Side-chain swaps in a minibinder against an ABM domain protein

The surface covered by the binder was made of short helical stretches, the loops beside them and part of a strand, with hydrophobic side chains set among polar and charged ones. It belonged to an ABM domain-containing protein from Gammaproteobacteria, and the sequence used may represent only one domain of that protein. The binder, a 64-residue miniprotein, faced it with two helices. All structures and outcomes described here came from computation, and none from experiment.

Target sequence: MAILELVTFKLAAGISNTEFLAENEKLNNWVKSQPGFEYRALAQAEDGSWTDTVFWQNMENASAAQQSFGEEPSLQGMMKVIDMESVKVDHQQIHTMQAPA

Starting binder sequence: SELDELIDIYRRIIRAIRKVRREIEELDPGEEEERERLEERLNFYLNLAGLIYRRILREIEKQQ

The two are predicted to dock like this:
């Protein structure tokens, strides 16, 4: 079953959007090579919090990517710019998904 | 240093674990959906902490 991974978080104190987006580029490069990766959208809410939405082919792929994230040295900067105490993770089954023709 | 960075990341994850455990302890018995969400967050942090801890150990071995 295809999975929607929903992650919300705030930036660590003193971290700018520019600093965070530089680390995000490394995450973009990493995620593109993960087995079962389908789509990613990163958005910021009006209150300044961030929402990272990722589509996976199945839960096994999402779980394997989570393991790979923790082992990937290039993503250490991302872990430092996020307020780790603010992170919320949710995995939802996708029933329908449409893209433009 | 690489070791200093890994230790800092580890400490941040440990603080997150402590916060989530406190939130779980504060739940009323009937809040099963919220408990499940918090347990998923706790498992995420515990797995990540384990991975970072192993990287710390490898970094210490390089210095010996």
């Amino acid at each position: 079953m295809a999975i929607l991974e929903l992650v919300t978080f705030k930036l660590a104190a003193g971290i700018s959007n520019t600093e965070f987006l530089a680390e995000n580029e490394k995450l973009n490069n990493w995620v593109k090579s993960q087995p079962g990766f389908e789509y990613r959208a990163l958005a910021q809410a009006e209150d300044g919090s961030w929402t990272d939405t990722v589509f996976w082919q199945n839960m096994e792929n999402a779980s394997a990517a989570q393991q790979s994230f923790g082992e990937e040295p290039s993503l250490q900067g991302m872990m430092k710019v996020i307020d780790m105490e603010s992170v919320k993770v949710d995995h939802q089954q996708i029933h329908t998904m449409q893209a433009p023709a | 240093s690489e070791l200093d960075e890994l230790i800092d990341i580890y400490r941040r994850i440990i603080r997150a674990i402590r916060k989530v455990r406190r939130e779980i302890e504060e739940l009323d018995p009937g809040e099963e959906e919220e408990r499940e969400r918090l347990e998923e967050r706790l498992n995420f942090y515990l797995n990540l902490a384990g991975l970072i801890y192993r990287r710390i150990l490898r970094e210490i071995e390089k210095q010996q």

Each trial made one swap in the baseline, meaning the best design up to that point, and was judged against it. The starting binder was the first baseline.

Trial 1. The swap E5D shortened an acidic side chain on the binder's first helix, where E5 had formed a hydrogen bond with target Q76. Upon this swap, the complex was predicted to form about as readily as before. D5 lay against target K80 and made a salt bridge with it, while binder R55 stopped resting against Q76. One polar partner had apparently been traded for another of similar worth, and the baseline was unchanged.

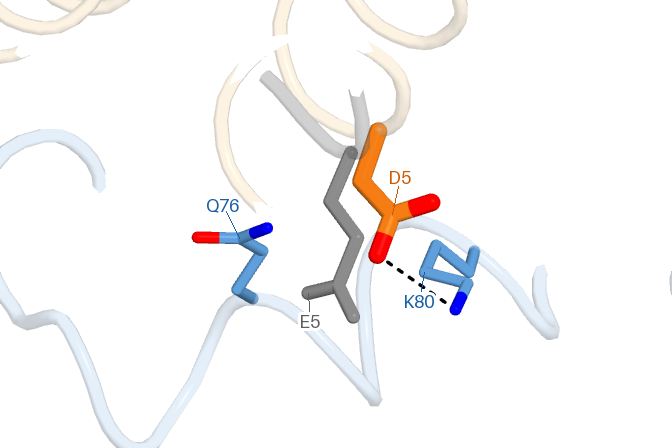
E5D near target Q76 and K80, with the old side chain in gray, the new one in orange and the target's residues in blue. Only one of the repeated predictions is pictured each time, with dashes for its possible hydrogen bonds; the text goes by what most predictions agree on, which may be fewer bonds.

Trial 2. E40F put an aromatic ring on the second helix. The original glutamate had hydrogen-bonded to target H91, but it had also sat close to the like charge of target D90. It seemed that E40F left predicted affinity lower. The variant could not be placed on the target with confidence, so there were no new contacts to read. Losing the bond to H91 may have cost more than relieving the repulsion gained.

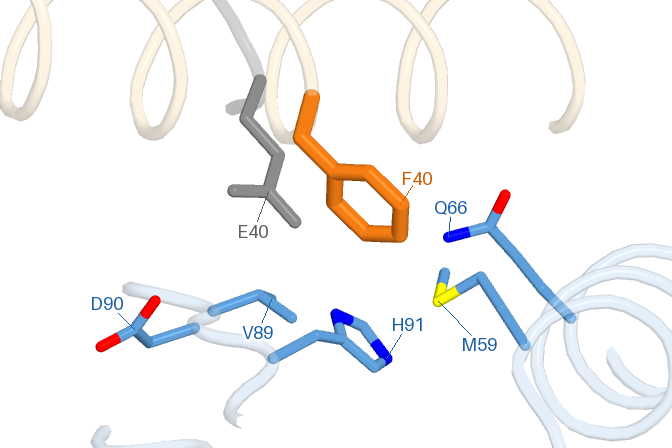
E40F with target M59, Q66, V89, D90 and H91.

Trial 3. E40L replaced the same glutamate, beside target D90 and H91, with a smaller, aliphatic hydrophobic residue. Set against the baseline, this variant was a weaker binder in the model. Its position on the target was also uncertain. Neither leucine nor phenylalanine has a side chain that can hydrogen-bond as glutamate does, which suggested that this site called for a polar group. E40 was retained.

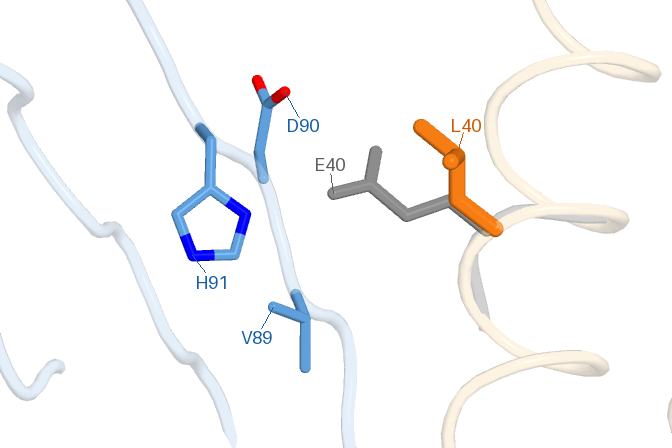
E40L laid onto the earlier design's pose, with target V89, D90 and H91.

Trial 4. I13E introduced a charge on the first helix, where isoleucine had only grazed target M84. In this variant, predicted recognition of the target was poorer than in the baseline. No reliable arrangement of the complex emerged. A carboxylate is costly to shield from water, and a methionine neighbour would probably have offered it little in return. The swap was dropped.

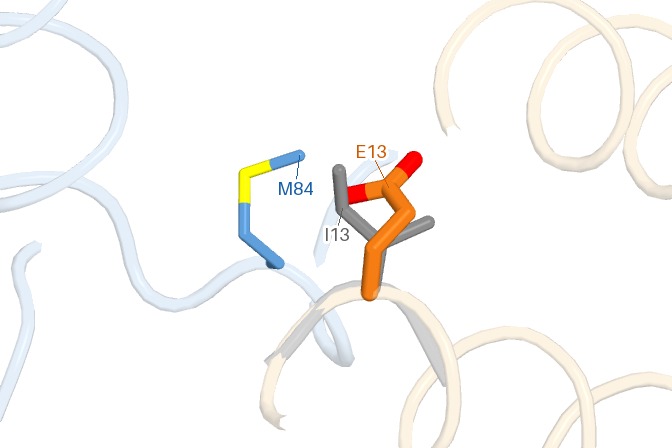
I13E laid onto the earlier design's pose, with target M84.

Trial 5. L48T placed a small, polar, beta-branched residue in the second helix. L48 had been in light contact with target F69, G70, M79 and M84, a largely nonpolar patch. Per the model, L48T probably lowered affinity. The docking became uncertain, and L48 stayed. Threonine has less reach than leucine and is less comfortable in a helix, so it may have covered the patch poorly.

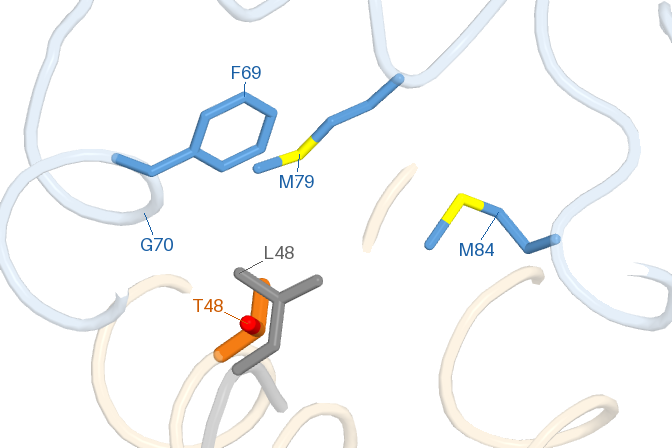
L48T with target F69, G70, M79 and M84.

Trial 6. R55W exchanged a long cationic side chain on the second helix for a bulky ring system. R55 had hydrogen-bonded to the backbone of target G70 and to Q76, and had also lain against Q76. With tryptophan there, the modelled complex formed less readily. No dependable binding geometry was found. The rigid indole presumably could not reproduce the bonds made by arginine's flexible arm and spread of donors, and the swap was discarded.

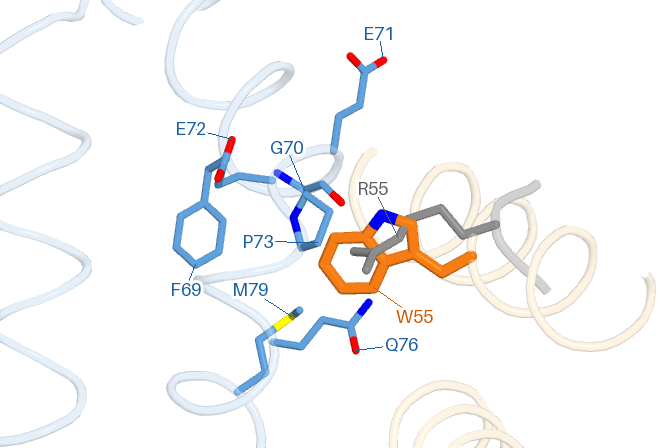
R55W with target F69, G70, E71, E72, P73, Q76 and M79.

Trial 7. I9V trimmed one carbon from a first-helix residue that had nestled against target Q76, M79 and K80. The trimming appeared to leave predicted affinity lower. The model no longer settled on a trustworthy complex. Valine keeps the chemistry of isoleucine, so the likely cause was a side chain too short to fill the space. I9 remained.

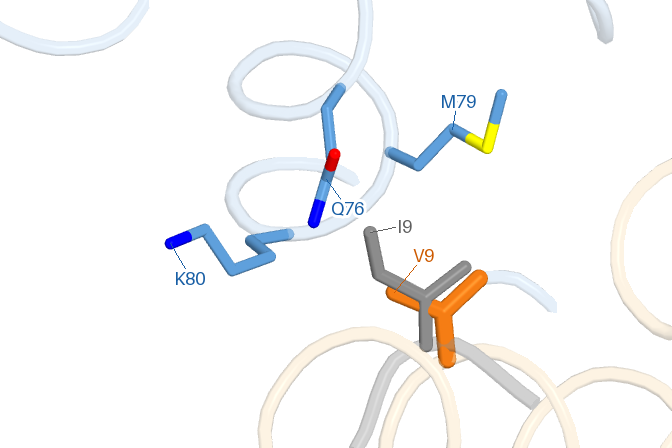
I9V with target Q76, M79 and K80.

Trial 8. L48A cut back to a methyl group the leucine that had brushed target F69, G70, M79 and M84. Compared with the baseline, the L48A variant was computed to be a weaker binder. Its placement was unreliable, and it was set aside. Alanine suits a helix well, so lost nonpolar bulk was a better common explanation for this result and for L48T than helix preference. Even light contacts could evidently matter.

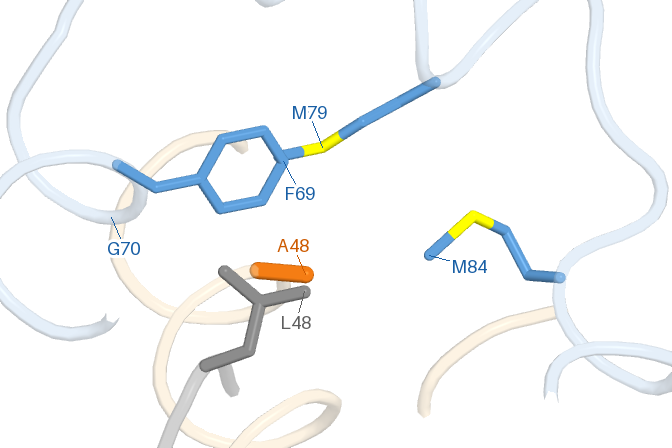
L48A with target F69, G70, M79 and M84.

Trial 9. Y45K replaced a ring on the second helix with a flexible, positively charged chain. Y45 had hydrogen-bonded to the backbone of target M84 and V87 and had leaned on M84. In the Y45K variant, modelled recognition was improved over the baseline. K45 kept only the bond to the V87 backbone, but binder I13 and A16 now closed against M84. Binder R41 also came near the like charge of target K88. Removing the ring may have let the first helix settle onto the methionine while lysine still supplied a donor. This variant became the baseline.

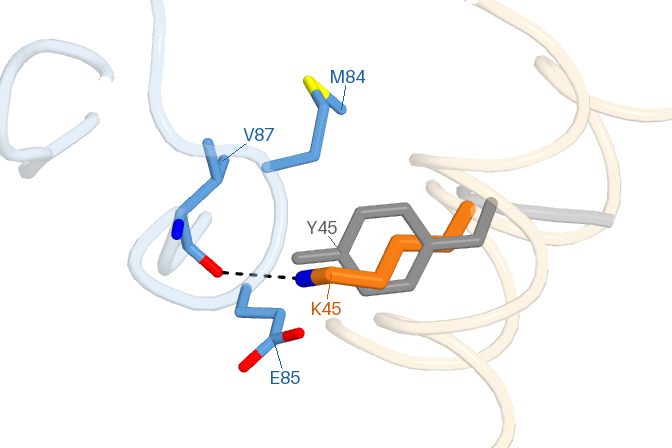
Y45K with target M84, E85 and V87.

Trial 10. R12Y put tyrosine on the first helix in place of an arginine that had hydrogen-bonded to the backbone of target K80. According to the model, the swap probably lowered affinity by a large margin. The variant had no well-defined position on the target and was not kept. Arginine can deliver a charged donor to a backbone carbonyl from many angles, whereas the stiff phenol may have been unable to reach it or fit beside it.

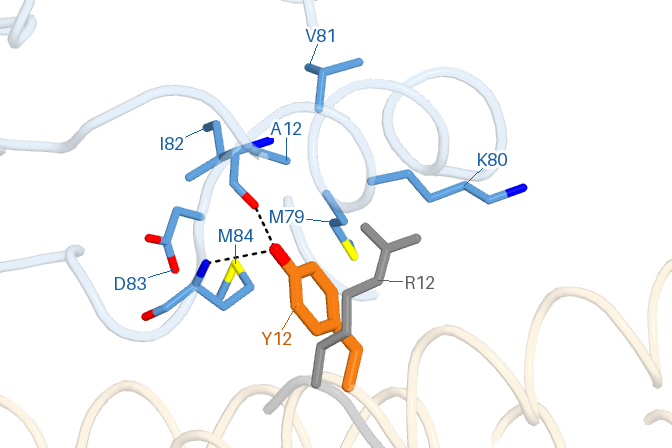
R12Y with target A12, M79, K80, V81, I82, D83 and M84.

Trial 11. L48F enlarged the leucine that, in this baseline, rested against target F69 and M79. Upon this swap, the complex was predicted to form far less readily. The model gave no credible docking, and leucine stayed. With both smaller residues and a larger one now faring worse, the site appeared to select for size and shape, and hydrophobicity alone was not enough.

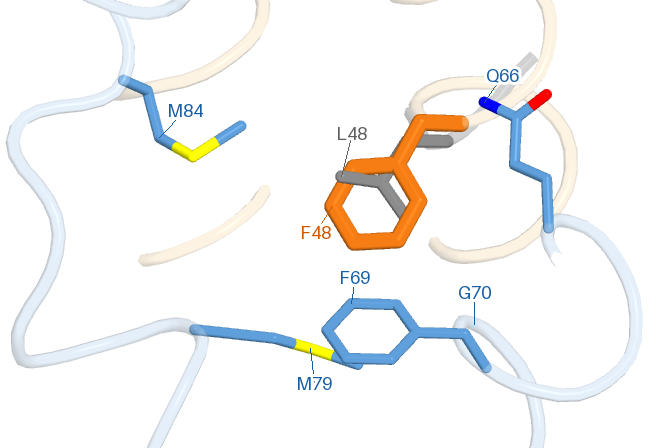
L48F with target Q66, F69, G70, M79 and M84.

Trial 12. L51Q gave a polar amide to a second-helix position where leucine had lain across target Q67, G70 and E71. It seemed that L51Q left predicted affinity much higher. Q51 preserved those contacts and added hydrogen bonds to the backbone of target Q66, Q67, F69, G70 and E71. Binder L48 met M84, I52 met G70 and R54 formed a salt bridge with E71, although L6 lost touch with Q76. An amide can both donate and accept, so it probably satisfied backbone groups that leucine had merely covered. The swap joined Y45K in the baseline.

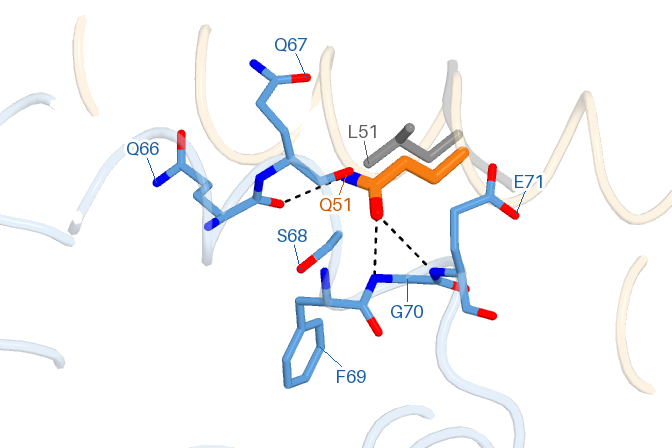
L51Q with target Q66, Q67, S68, F69, G70 and E71.

Trial 13. I13Y introduced a large aromatic residue where isoleucine now sat against target M84. Set against the baseline, the variant was a far weaker binder in the model. Y13 touched both M79 and M84, while binder R12 gained contact with K80 and K45 with M84. However, binder L48 lost both methionines, and the salt bridge from binder R15 to target E85 disappeared. The ring seemed to have crowded out its neighbour, and I13 was retained.

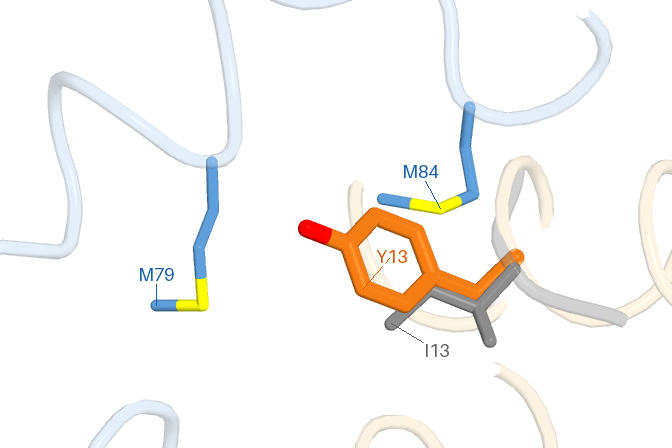
I13Y with target M79 and M84.

Trial 14. E5D was tried in the current baseline, where E5 hydrogen-bonded to target Q76 and both touched K80 and formed a salt bridge with it. Predicted recognition by this variant was about equal to that of the baseline. D5 held only the salt bridge. As in trial 1, either acid seemed to serve beside K80, and the baseline kept E5.

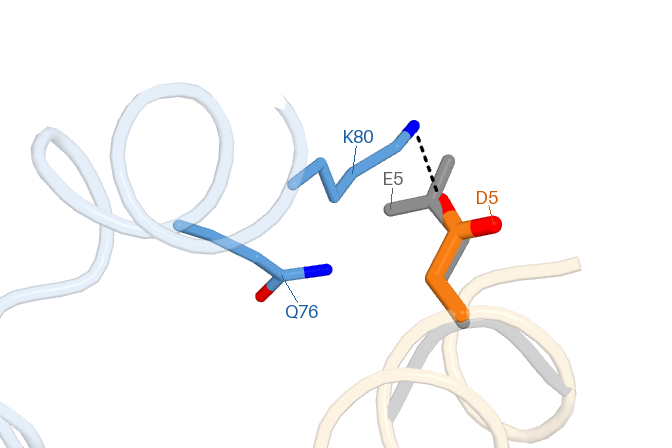
E5D with target Q76 and K80.

Trial 15. R41T put a short, neutral side chain on the second helix, where arginine had pressed against target K88, one positive charge beside another. Per the model, R41T probably boosted affinity. T41 still touched K88 and made a hydrogen bond to the backbone of target V89. Binder R37 reached D90, K45 bonded to the M84 backbone, and R12 moved its backbone bond from K80 to M79, while L48 lost contact with M84. Relief of the repulsion, together with the new bond to the strand, was the likely reason. The swap was carried into the baseline.

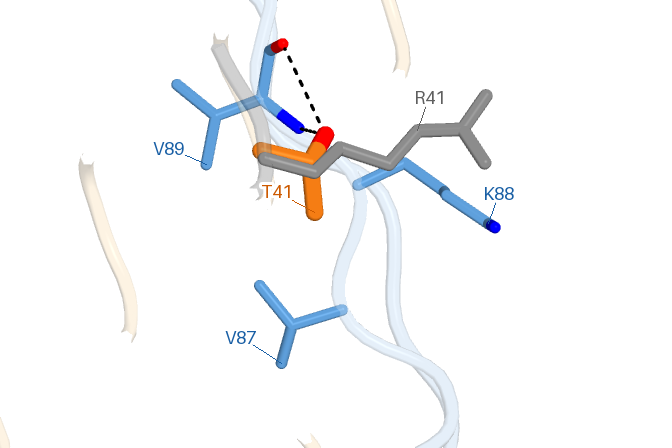
R41T with target V87, K88 and V89.

Trial 16. I13L moved the branch point of the side chain lying against target M84 without altering its size. With this swap, the complex was computed to form about as readily. L13 made the same contact with M84. Taken with I13E and I13Y, this suggested that the site wanted a medium aliphatic residue but was lenient about its shape. The baseline stood.

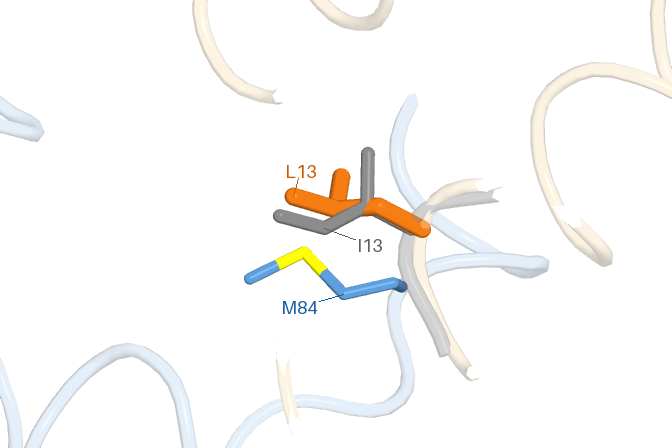
I13L with target M84.

Trial 17. E2N replaced an acid near the start of the first helix with a shorter, neutral amide. E2 had hydrogen-bonded to target Q76. The swap appeared to leave predicted affinity about where it was. N2 also bonded to Q76, binder L6 regained contact with that residue, and the backbone bond of binder R12 returned from M79 to K80. The charge at position 2 thus seemed dispensable, but the swap was not adopted.

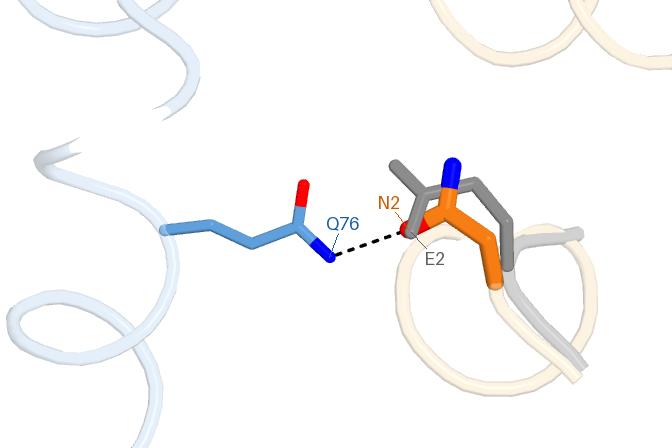
E2N with target Q76.

Trial 18. L38M substituted an unbranched, flexible side chain for a second-helix leucine that had touched target K88. Beside the baseline, this variant was predicted to be a roughly equivalent binder. M38 made no lasting contact with the target, which suggested that the leucine's contact had been worth little. The baseline kept L38.

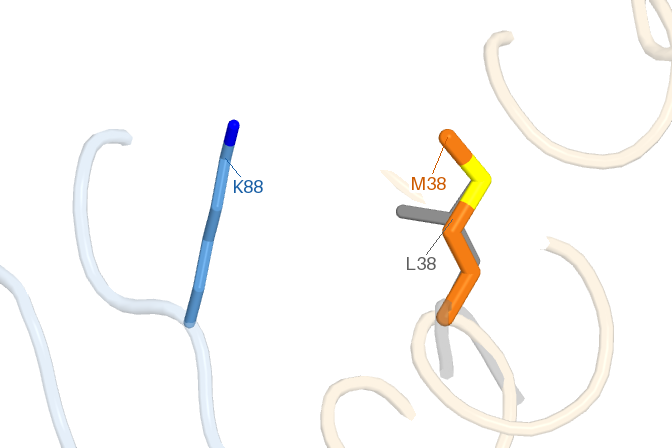
L38M with target K88.

The best design overall was the baseline reached in trial 15, carrying Y45K, L51Q and R41T. It was predicted to bind far better than the starting design, and its interface was modelled with confidence.

Final binder sequence: SELDELIDIYRRIIRAIRKVRREIEELDPGEEEERERLEETLNFKLNLAGQIYRRILREIEKQQ

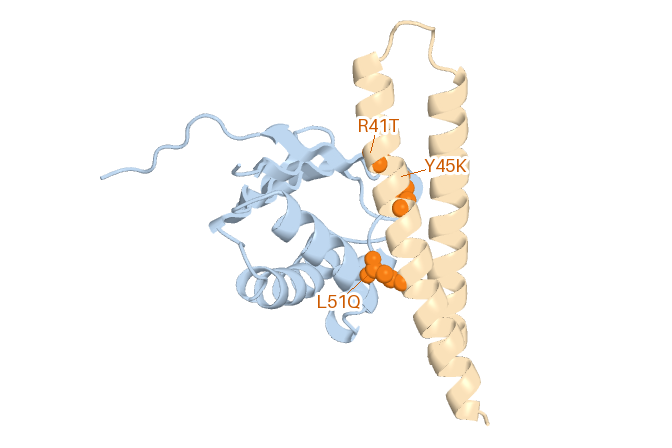
The final complex, with the target in pale blue, the binder in pale orange and the side chains that differ from the start as orange spheres.

The predictions favored a closely fitted aliphatic centre over target F69, M79 and M84. This meant isoleucine at binder position 9, leucine at 48, and isoleucine or leucine at 13. Smaller residues at 9 or 48, aromatic rings at 13 or 48, and an acid at 13 were all disfavored.

Around that centre, the predictions favored side chains that hydrogen-bonded to the target's backbone: glutamine at binder position 51 for the stretch from Q66 to E71, lysine at 45 for M84 and V87, threonine at 41 for V89, and arginines at 12 and 55 for M79 or K80 and for G70. Binder E40, bonded to target H91, was preferred to both hydrophobic replacements despite nearby D90. Positions 2, 5 and 38 tolerated the mild swaps tried. The choices to avoid, as modelled, were a positive charge at 41 beside target K88 and bulky rings at the polar sites 12, 40 and 55.